User: The target is a heme-binding protein from Marinobacter.

Target sequence: MGSVRMQKFYRTTLAMTENATLQLLDLAVSNAQEAGFEAAIAIVDRSGTLQAFVRMQGAFLVSSELAQKKAITAVGMSAETIELEALLESAEPRVRDGLTKTADFTLVGGGVPLYINEVLVGGVGVSGGSEEQDQYCAKAVADRCEKLSSL

Starting minibinder: SMEASMARALAGMTPEARREFKMLLRLYDFFGGRAGPYMIEKLKKIYNEIEDPEAKRNFIAVARYKKMTQLIRELQ

This is the structural model for those sequences.
């Protein structure tokens, strides 16, 4: 101990349980059904690892990959994917080009970061409806996720 | 200091505004110290929702530290 400075090599954080991710997934399916479209829905953890996934019957096959990319992008950027094109408007060209060429990166709306107690715990991606429908469903999931700390 | 101004600005925000503010500042730095019109509008919305004058002053202090001159001009 060579100083008054203390160092930690680990920290405690929050992560969603499978009970949380399955409840959020079910909410997304219900919202898509109520809105009249079929979706693929992906929920990833803080590291972008898939935690829950469903493709509703009738959803486009391509939506399976896109929902996952939306979820990964949202947690990776800590931002809603629908906002990213506007947010990147003034970014240095190399930064914008580098990001758009990154695997699992998408600007398509419907990806939203997930928080519990102001801690980023993951991301959700919804794909299958209009961009606005996908975004609405993803946003509803994020809103529910934030309320999970109240339980 | 910048850290102190940040803490005081955050204290005047809702939890939702705090996380959005932190995210926007991190993206600003990641983008090369650049804020486009959309980012500026979101930051102005956060500022205008702050009721505490001290928190508003510290928001401006953070913006000055980050050299967000267009944002500061629009908040006058």
């Amino acid at each position: 101990m060579g100083s008054v400075r203390m160092q930690k090599f680990y920290r405690t954080t929050l992560a969603m349980t499978e009970n949380a991710t399955l409840q959020l997934l079910d909410l997304a399916v219900s919202n898509a059904q109520e809105a009249g479209f079929e979706a693929a829905i992906a929920i990833v953890d803080r590291s972008g690892t898939l935690q829950a996934f469903v493709r509703m019957q009738g959803a486009f096959l391509v939506s399976s990959e896109l929902a996952q990319k939306k979820a990964i992008t949202a947690v990776g950027m800590s931002a809603e994917t629908i906002e990213l094109e506007a947010l990147l408007e003034s970014a240095e060209p190399r930064v914008r080009d580098g990001l758009t060429k990154t695997a699992d990166f998408t600007l398509v709306g419907g990806g939203v970061p997930l928080y519990i107690n102001e801690v980023l715990v993951g991301g959700v991606g919804v794909s299958g409806g209009s961009e606005e429908q996908d975004q609405y469903c993803a946003k509803a999931v994020a809103d529910r996720c934030e309320k999970l700390s109240s339980l | 200091s910048m850290e102190a101004s940040m803490a005081r600005a955050l204290a005047g925000m809702t939890p939702e505004a705090r996380r959005e503010f932190k995210m926007l500042l991190r993206l600003y730095d990641f983008f090369g110290g650049r804020a486009g019109p959309y980012m500026i509008e979101k930051l102005k919305k956060i500022y205008n929702e702050i009721e505490d004058p001290e928190a508003k002053r510290n928001f401006i202090a953070v913006a000055r530290y980050k050299k967000m001159t267009q944002l500061i001009r629009e908040l006058q």

Reply: All structures and outcomes described here come from computational prediction, so real binding may differ.

User: What happens when the binder's Tyr38 changes to Lys?

Reply: The variant scores below the starting design, which remains the parent. Tyr38, in the third helix, hydrogen-bonds to target Glu83 and lies against Glu83, Ala86 and Leu87. Lysine keeps the Ala86 and Leu87 contacts but does not engage Glu83, despite the opposite charge. The rigid ring probably positions a hydrogen-bonding group better than a flexible chain can.

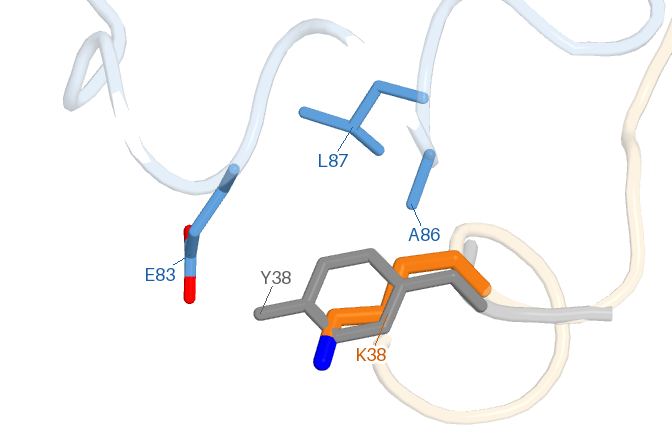
Tyr38 to Lys beside Glu83, Ala86 and Leu87, with the old side chain gray, the new one orange and target residues blue. Each close-up shows one of several predicted models, with close polar atoms joined by dashes; some don't hold up in repeat predictions, and the text doesn't count them.

User: What about its neighbor, Pro37 to Ser?

Reply: The prediction is essentially unchanged, so the parent stays. Pro37 only grazes target Glu89, whereas serine hydrogen-bonds to it, and binder Arg34 gains a backbone hydrogen bond with target Ser90. Such bonds may add little when water can serve the same groups.

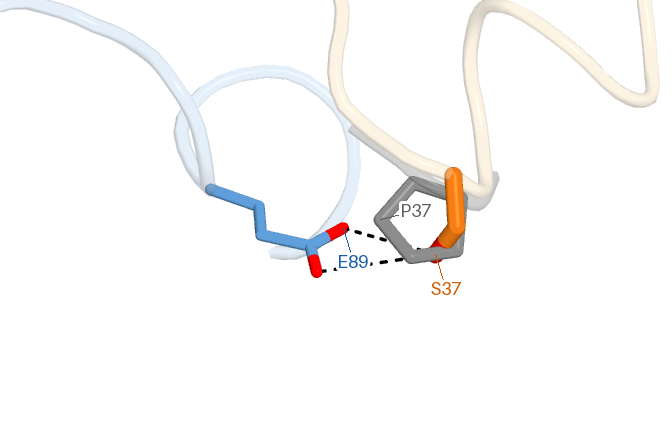
Pro37 to Ser near target Glu89.

User: And Arg34 to His, in the binder's loop?

Reply: It scores level with the parent and is not kept. Arginine rests against target Ser90, Ala91 and Glu92, while the shorter histidine just brushes Ser90. Those contacts apparently contribute little.

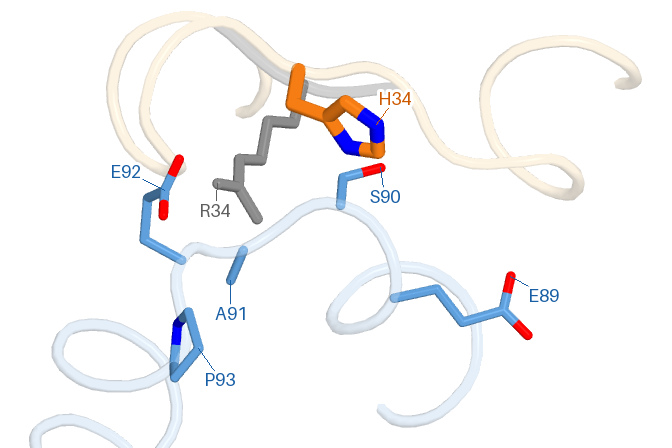
Arg34 to His beside the target stretch from Glu89 to Pro93.

User: How does Met23 to Phe fare?

Reply: It is a large predicted loss, and Met23 stays. This methionine, in the second helix, touches target Ser78. With phenylalanine, the model cannot place the binder reliably, so there are no new contacts to interpret. Possibly a rigid ring does not fit where a flexible chain does.

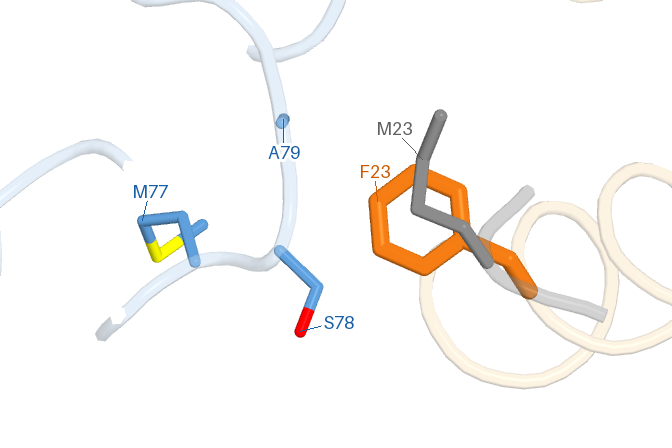
Met23 to Phe near target Met77, Ser78 and Ala79.

User: Further along that helix, what does Phe31 to Asn do?

Reply: This variant outperforms the parent in silico and takes its place. Phenylalanine contacts target Leu87, Leu88 and Ala91, with a backbone hydrogen bond to Glu92. Asparagine instead hydrogen-bonds to Ser90 and the backbone of Leu87, sitting against Ser90 and Ala91. A small amide suits the end of a target helix, where backbone groups can lack partners.

Binder Met23 and Leu27 also gain contact with target Leu87, and Phe30 with Leu88, though Arg34 loses a contact with Glu92. Removing the ring may let the binder's helix settle closer.

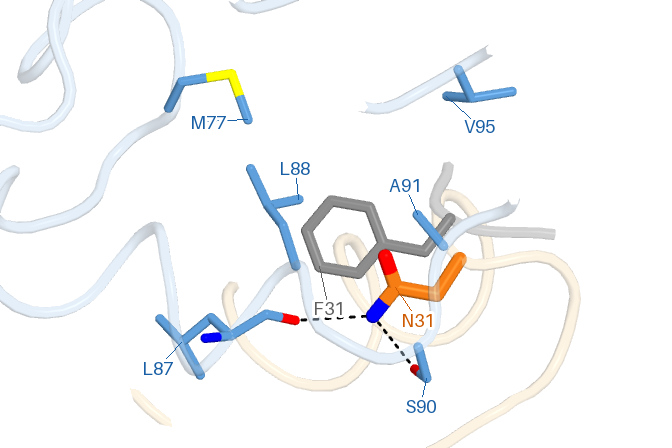
Phe31 to Asn among target Met77, Leu87, Leu88, Ser90, Ala91 and Val95.

User: With Asn31 in place, what about Leu24 to Ser?

Reply: There is no appreciable predicted difference, and the parent is retained. Leucine only skims target Leu87, and serine has no lasting target partner. Binder Met23 also loses touch with target Ser78. Position 24 seems peripheral to the interface.

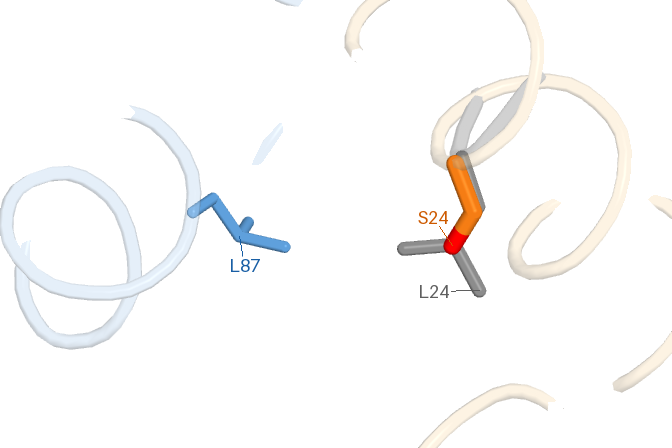
Leu24 to Ser near target Leu87.

User: And Lys42 to Asn, in the third helix?

Reply: The variant is expected to be a weaker binder, so Lys42 stays. Lysine forms a salt bridge with target Glu83, while the shorter, neutral asparagine makes no stable target contact. Binder Met23 and Met39 also lose their contacts with target Ser78 and Leu87, respectively. As with Tyr38, the result suggests that holding Glu83 matters.

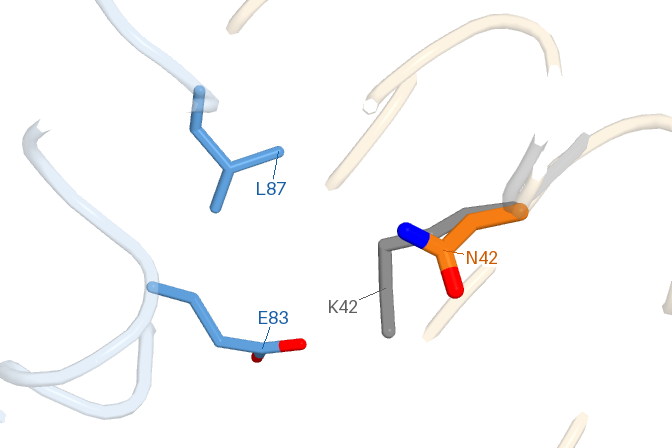
Lys42 to Asn near target Glu83 and Leu87.

User: What if Leu27 to His, Asn31 to Gln, Ala35 to Val and Met39 to Trp come together?

Reply: The combination scores about the same as the parent and is not carried forward. His27 trades leucine's contact with target Leu87 for a hydrogen bond to the Met77 backbone. Gln31 keeps the bond to the Leu87 backbone and touches Leu88 and Ala91, but loses Ser90. Val35, like alanine, only grazes Ser90, and Trp39 has less contact with Leu87 than methionine does.

Elsewhere, binder Arg34 regains target Glu92 and Phe30 loses Leu88. Gains and losses may cancel, but their separate effects are unknown.

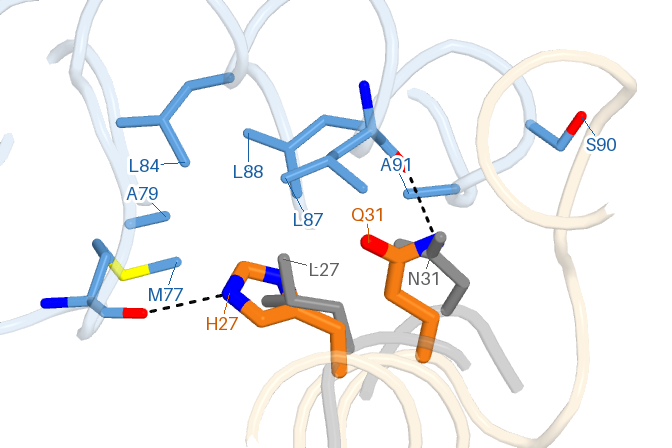
Asn31 to Gln and Leu27 to His, with target residues including Met77, Leu87, Leu88 and Ser90.

User: What about Leu27 to Phe on its own?

Reply: That is a predicted gain, and the variant becomes the parent. Leucine touches only target Leu87, whereas phenylalanine reaches Met77, Ala79, Leu84, Leu87 and Leu88. The larger ring probably fills a hydrophobic hollow and shields it from water. This appears to outweigh the contacts lost between binder Met23 and target Ser78, and between Met39 and Leu87.

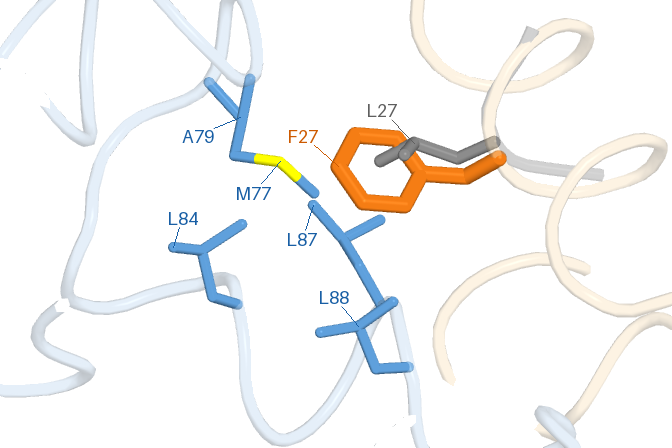
Leu27 to Phe among target Met77, Ala79, Leu84, Leu87 and Leu88.

User: Back in the loop, how does Arg34 to Lys compare?

Reply: It performs much like the parent in silico and is set aside. In this parent, arginine hydrogen-bonds to the backbone of target Ser90 and forms a salt bridge with Glu92. Lysine, also long and positive, preserves both and leans against Ser90.

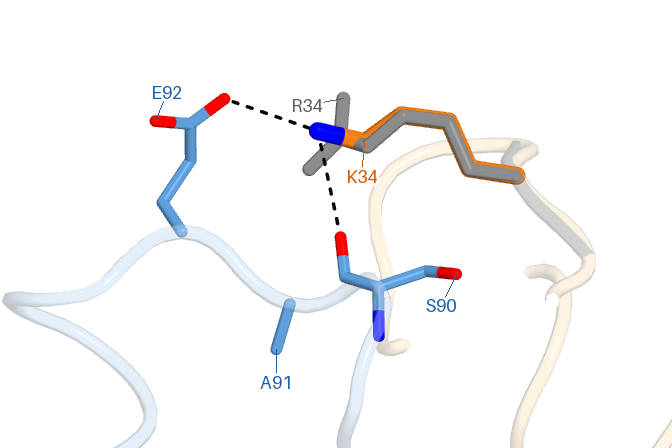
Arg34 to Lys beside target Ser90, Ala91 and Glu92.

User: What happens with Asn31 to Ala?

Reply: The variant underperforms in silico, so Asn31 stays. Alanine still touches target Ala91 but loses the Ser90 contact and cannot hydrogen-bond to the Leu87 backbone through its side chain. Binder Tyr38 gains a backbone hydrogen bond with target Glu89, which does not make up the difference. Asparagine's advantage therefore seems to involve its amide as well as its size.

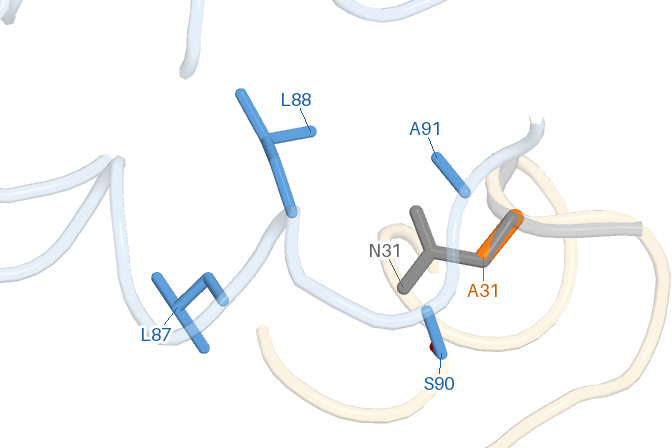
Asn31 to Ala near target Leu87, Leu88, Ser90 and Ala91.

User: And Asn31 to Tyr?

Reply: It scores far below the parent and is dropped. Tyrosine contacts target Leu88, Ala91 and Val95, but the hydrogen bond to the Leu87 backbone disappears, as does binder Phe30's contact with Leu88. Together with the original phenylalanine, this suggests that a ring here crowds its neighbors while leaving the target backbone without a partner.

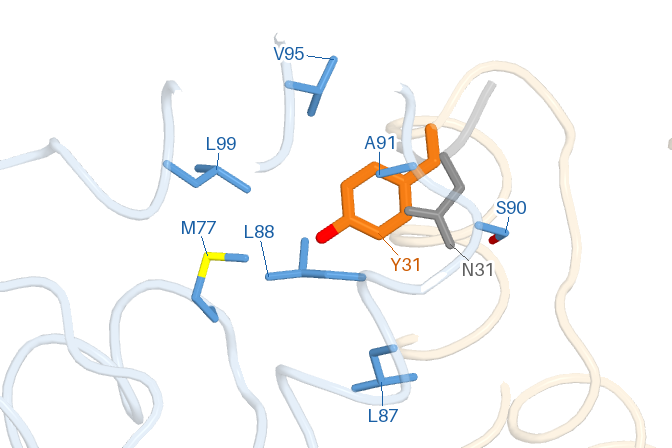
Asn31 to Tyr, with target residues including Leu87, Leu88, Ala91 and Val95.

User: Near the start of the second helix, what does Arg19 to Asn do?

Reply: The predicted result is a tie, leaving the parent in place. Arginine lies against target Tyr115 and forms a salt bridge with Glu146. Asparagine gives up that bridge but touches both Tyr115 and Glu118, so a positive charge appears dispensable here.

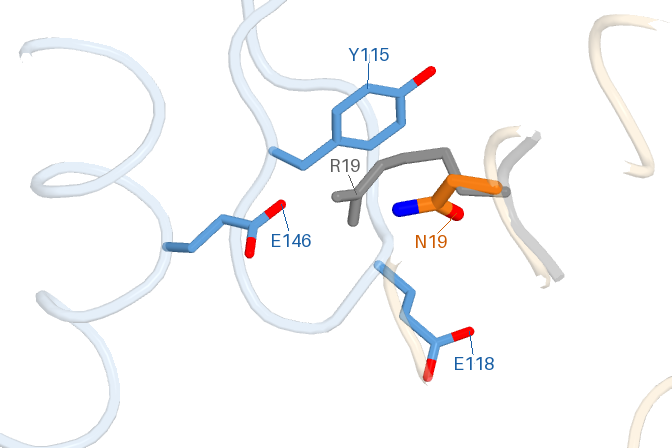
Arg19 to Asn near target Tyr115, Glu118 and Glu146.

User: How about Arg18 to Ser, Phe30 to Asp, Pro37 to Glu and Tyr38 to Met together?

Reply: This variant is expected to be a much weaker binder, and none of its changes is kept. Ser18 loses the salt bridge to target Glu118, although binder Arg19 forms one instead and Pro15 loses its contact there. Asp30 gives up phenylalanine's hydrophobic contacts with target Leu88, Val95 and Leu99. Met38 keeps only Ala86, losing Glu83 and Leu87, while Glu37, like proline, merely brushes Glu89.

The changes also make the binder more negative against a glutamate-rich surface. Any of these effects could contribute, and none is isolated.

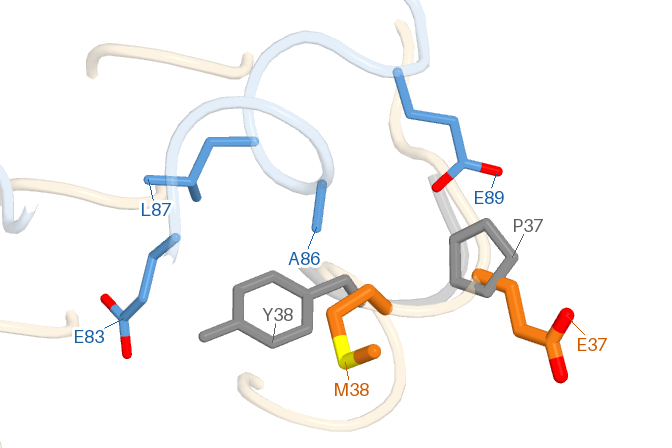
Tyr38 to Met and Pro37 to Glu near target Glu83, Ala86, Leu87 and Glu89.

User: What about combining Leu24 to Thr, Arg26 to Val, Phe27 to Met and Ala35 to Lys?

Reply: The predicted loss is large, so the parent stands. The model finds no dependable arrangement for the complex. In the parent, Leu24 lightly touches target Leu87, Arg26 skims Met77 and Ser78, and Ala35 grazes Ser90. Only Phe27 has extensive contacts, making its replacement a plausible cause. However, threonine and valine are also poorer helix formers than the residues they replace.

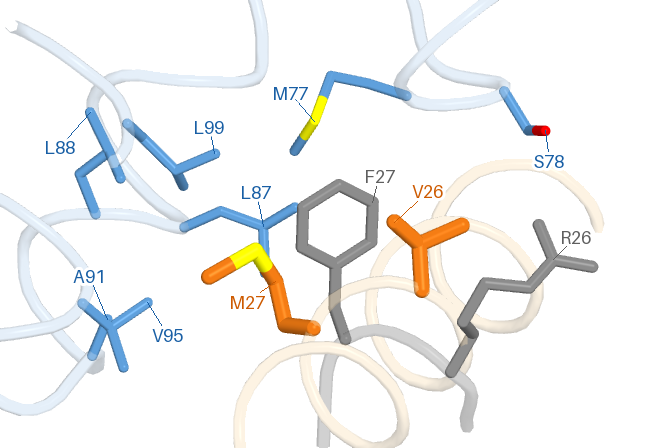
Phe27 to Met and Arg26 to Val, with target residues including Met77, Ser78, Leu87 and Leu88.

User: And Glu16 to Gln, Arg19 to Met, Phe30 to Leu and Arg34 to Lys?

Reply: The variant scores above the parent and replaces it, carrying all four changes. Glu16 has no persistent target contact, while neutral Gln16 hydrogen-bonds to target Glu146 without like-charge repulsion. Met19 gives up arginine's salt bridge to Glu146 and lies against Tyr115 and Glu118. Leu30 keeps Val95 but loses Leu88 and Leu99.

Lys34 retains the salt bridge to target Glu92 and touches Ser90, without arginine's hydrogen bond to that backbone. Binder Tyr38 adds a backbone hydrogen bond with target Glu89. Arg34 to Lys is neutral alone, which points toward the other changes or their combination, but none can be credited individually.

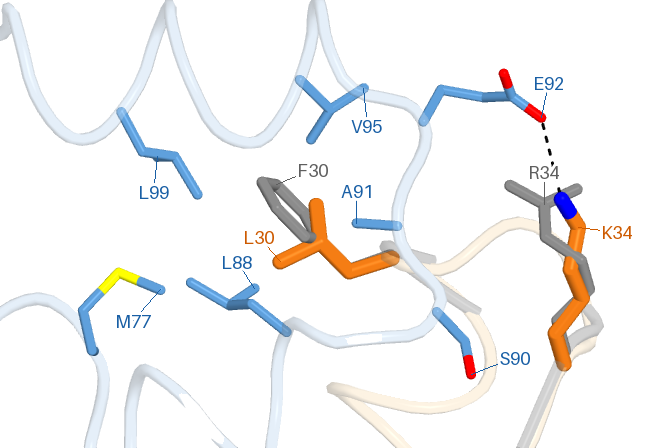
Phe30 to Leu and Arg34 to Lys, with target residues including Leu88, Ser90, Glu92 and Val95.

User: What follows from Glu3 to Ala, Arg26 to Tyr, Gly36 to Val and Lys42 to His?

Reply: Together they underperform badly in silico and are discarded. The binder's placement becomes too uncertain to read contacts. In the parent, Glu3 has no regular target partner and Arg26 only brushes target Ser78. Gly36 makes a backbone hydrogen bond with Ser90, and valine may distort that loop. Histidine probably cannot sustain the Lys42 salt bridge to Glu83. The individual effects remain unresolved.

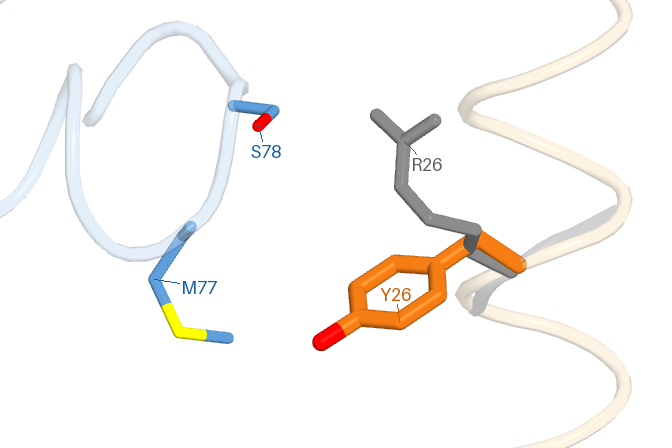
Arg26 to Tyr near target Met77 and Ser78, with the variant laid onto the parent's pose.

User: What does Ser5 to Ala do in the first helix?

Reply: It scores on a par with the parent, so Ser5 stays. Neither side chain makes a sustained contact with the target.

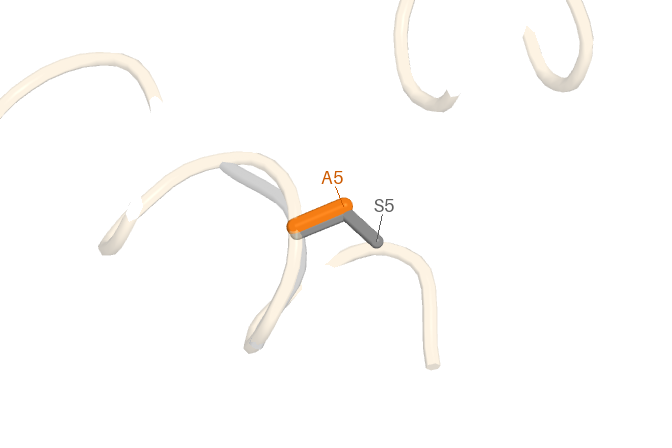
Ser5 to Ala, with no target residue close enough to be drawn.

User: Which design is best overall?

Reply: The current parent, which scores far above the starting design and has a confidently predicted interface. It carries Glu16 to Gln, Arg19 to Met, Leu27 to Phe, Phe30 to Leu, Phe31 to Asn and Arg34 to Lys.

Its sequence: SMEASMARALAGMTPQARMEFKMLLRFYDLNGGKAGPYMIEKLKKIYNEIEDPEAKRNFIAVARYKKMTQLIRELQ

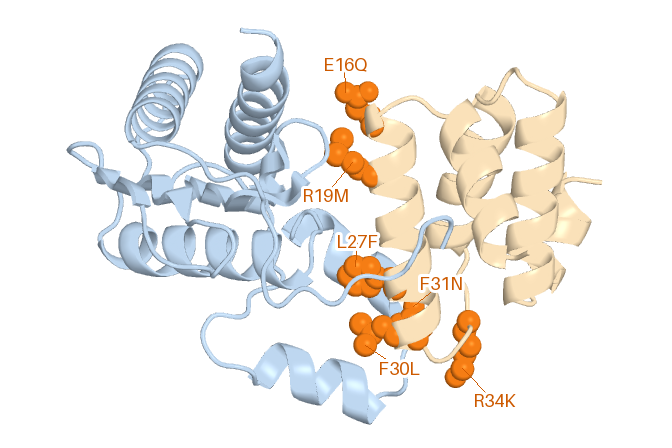
The whole final complex, with the target pale blue, the binder pale orange and side chains that differ from the start as orange spheres.

User: What does this target want from a binder?

Reply: The predictions favor a hydrophobic center with well-placed polar groups around it. At binder position 27, phenylalanine fills the patch formed by target Met77, Ala79, Leu84, Leu87 and Leu88. Position 31 favors a small amide that bonds to the Leu87 backbone. Binder Tyr38 and Lys42 hold target Glu83 through a hydrogen bond and a salt bridge.

With less certain individual contributions, binder Leu30 covers target Val95, Gly36 bonds to Ser90, and Gln16, Arg18 and Met19 meet Glu146, Glu118 and Tyr115. Positions 5, 19, 24, 34 and 37 tolerate the single changes tried.

The predictions argue against phenylalanine in place of Met23, aromatic rings or alanine at 31, and changes that release target Glu83. More tentatively, they also disfavor adding negative charge opposite this acidic surface.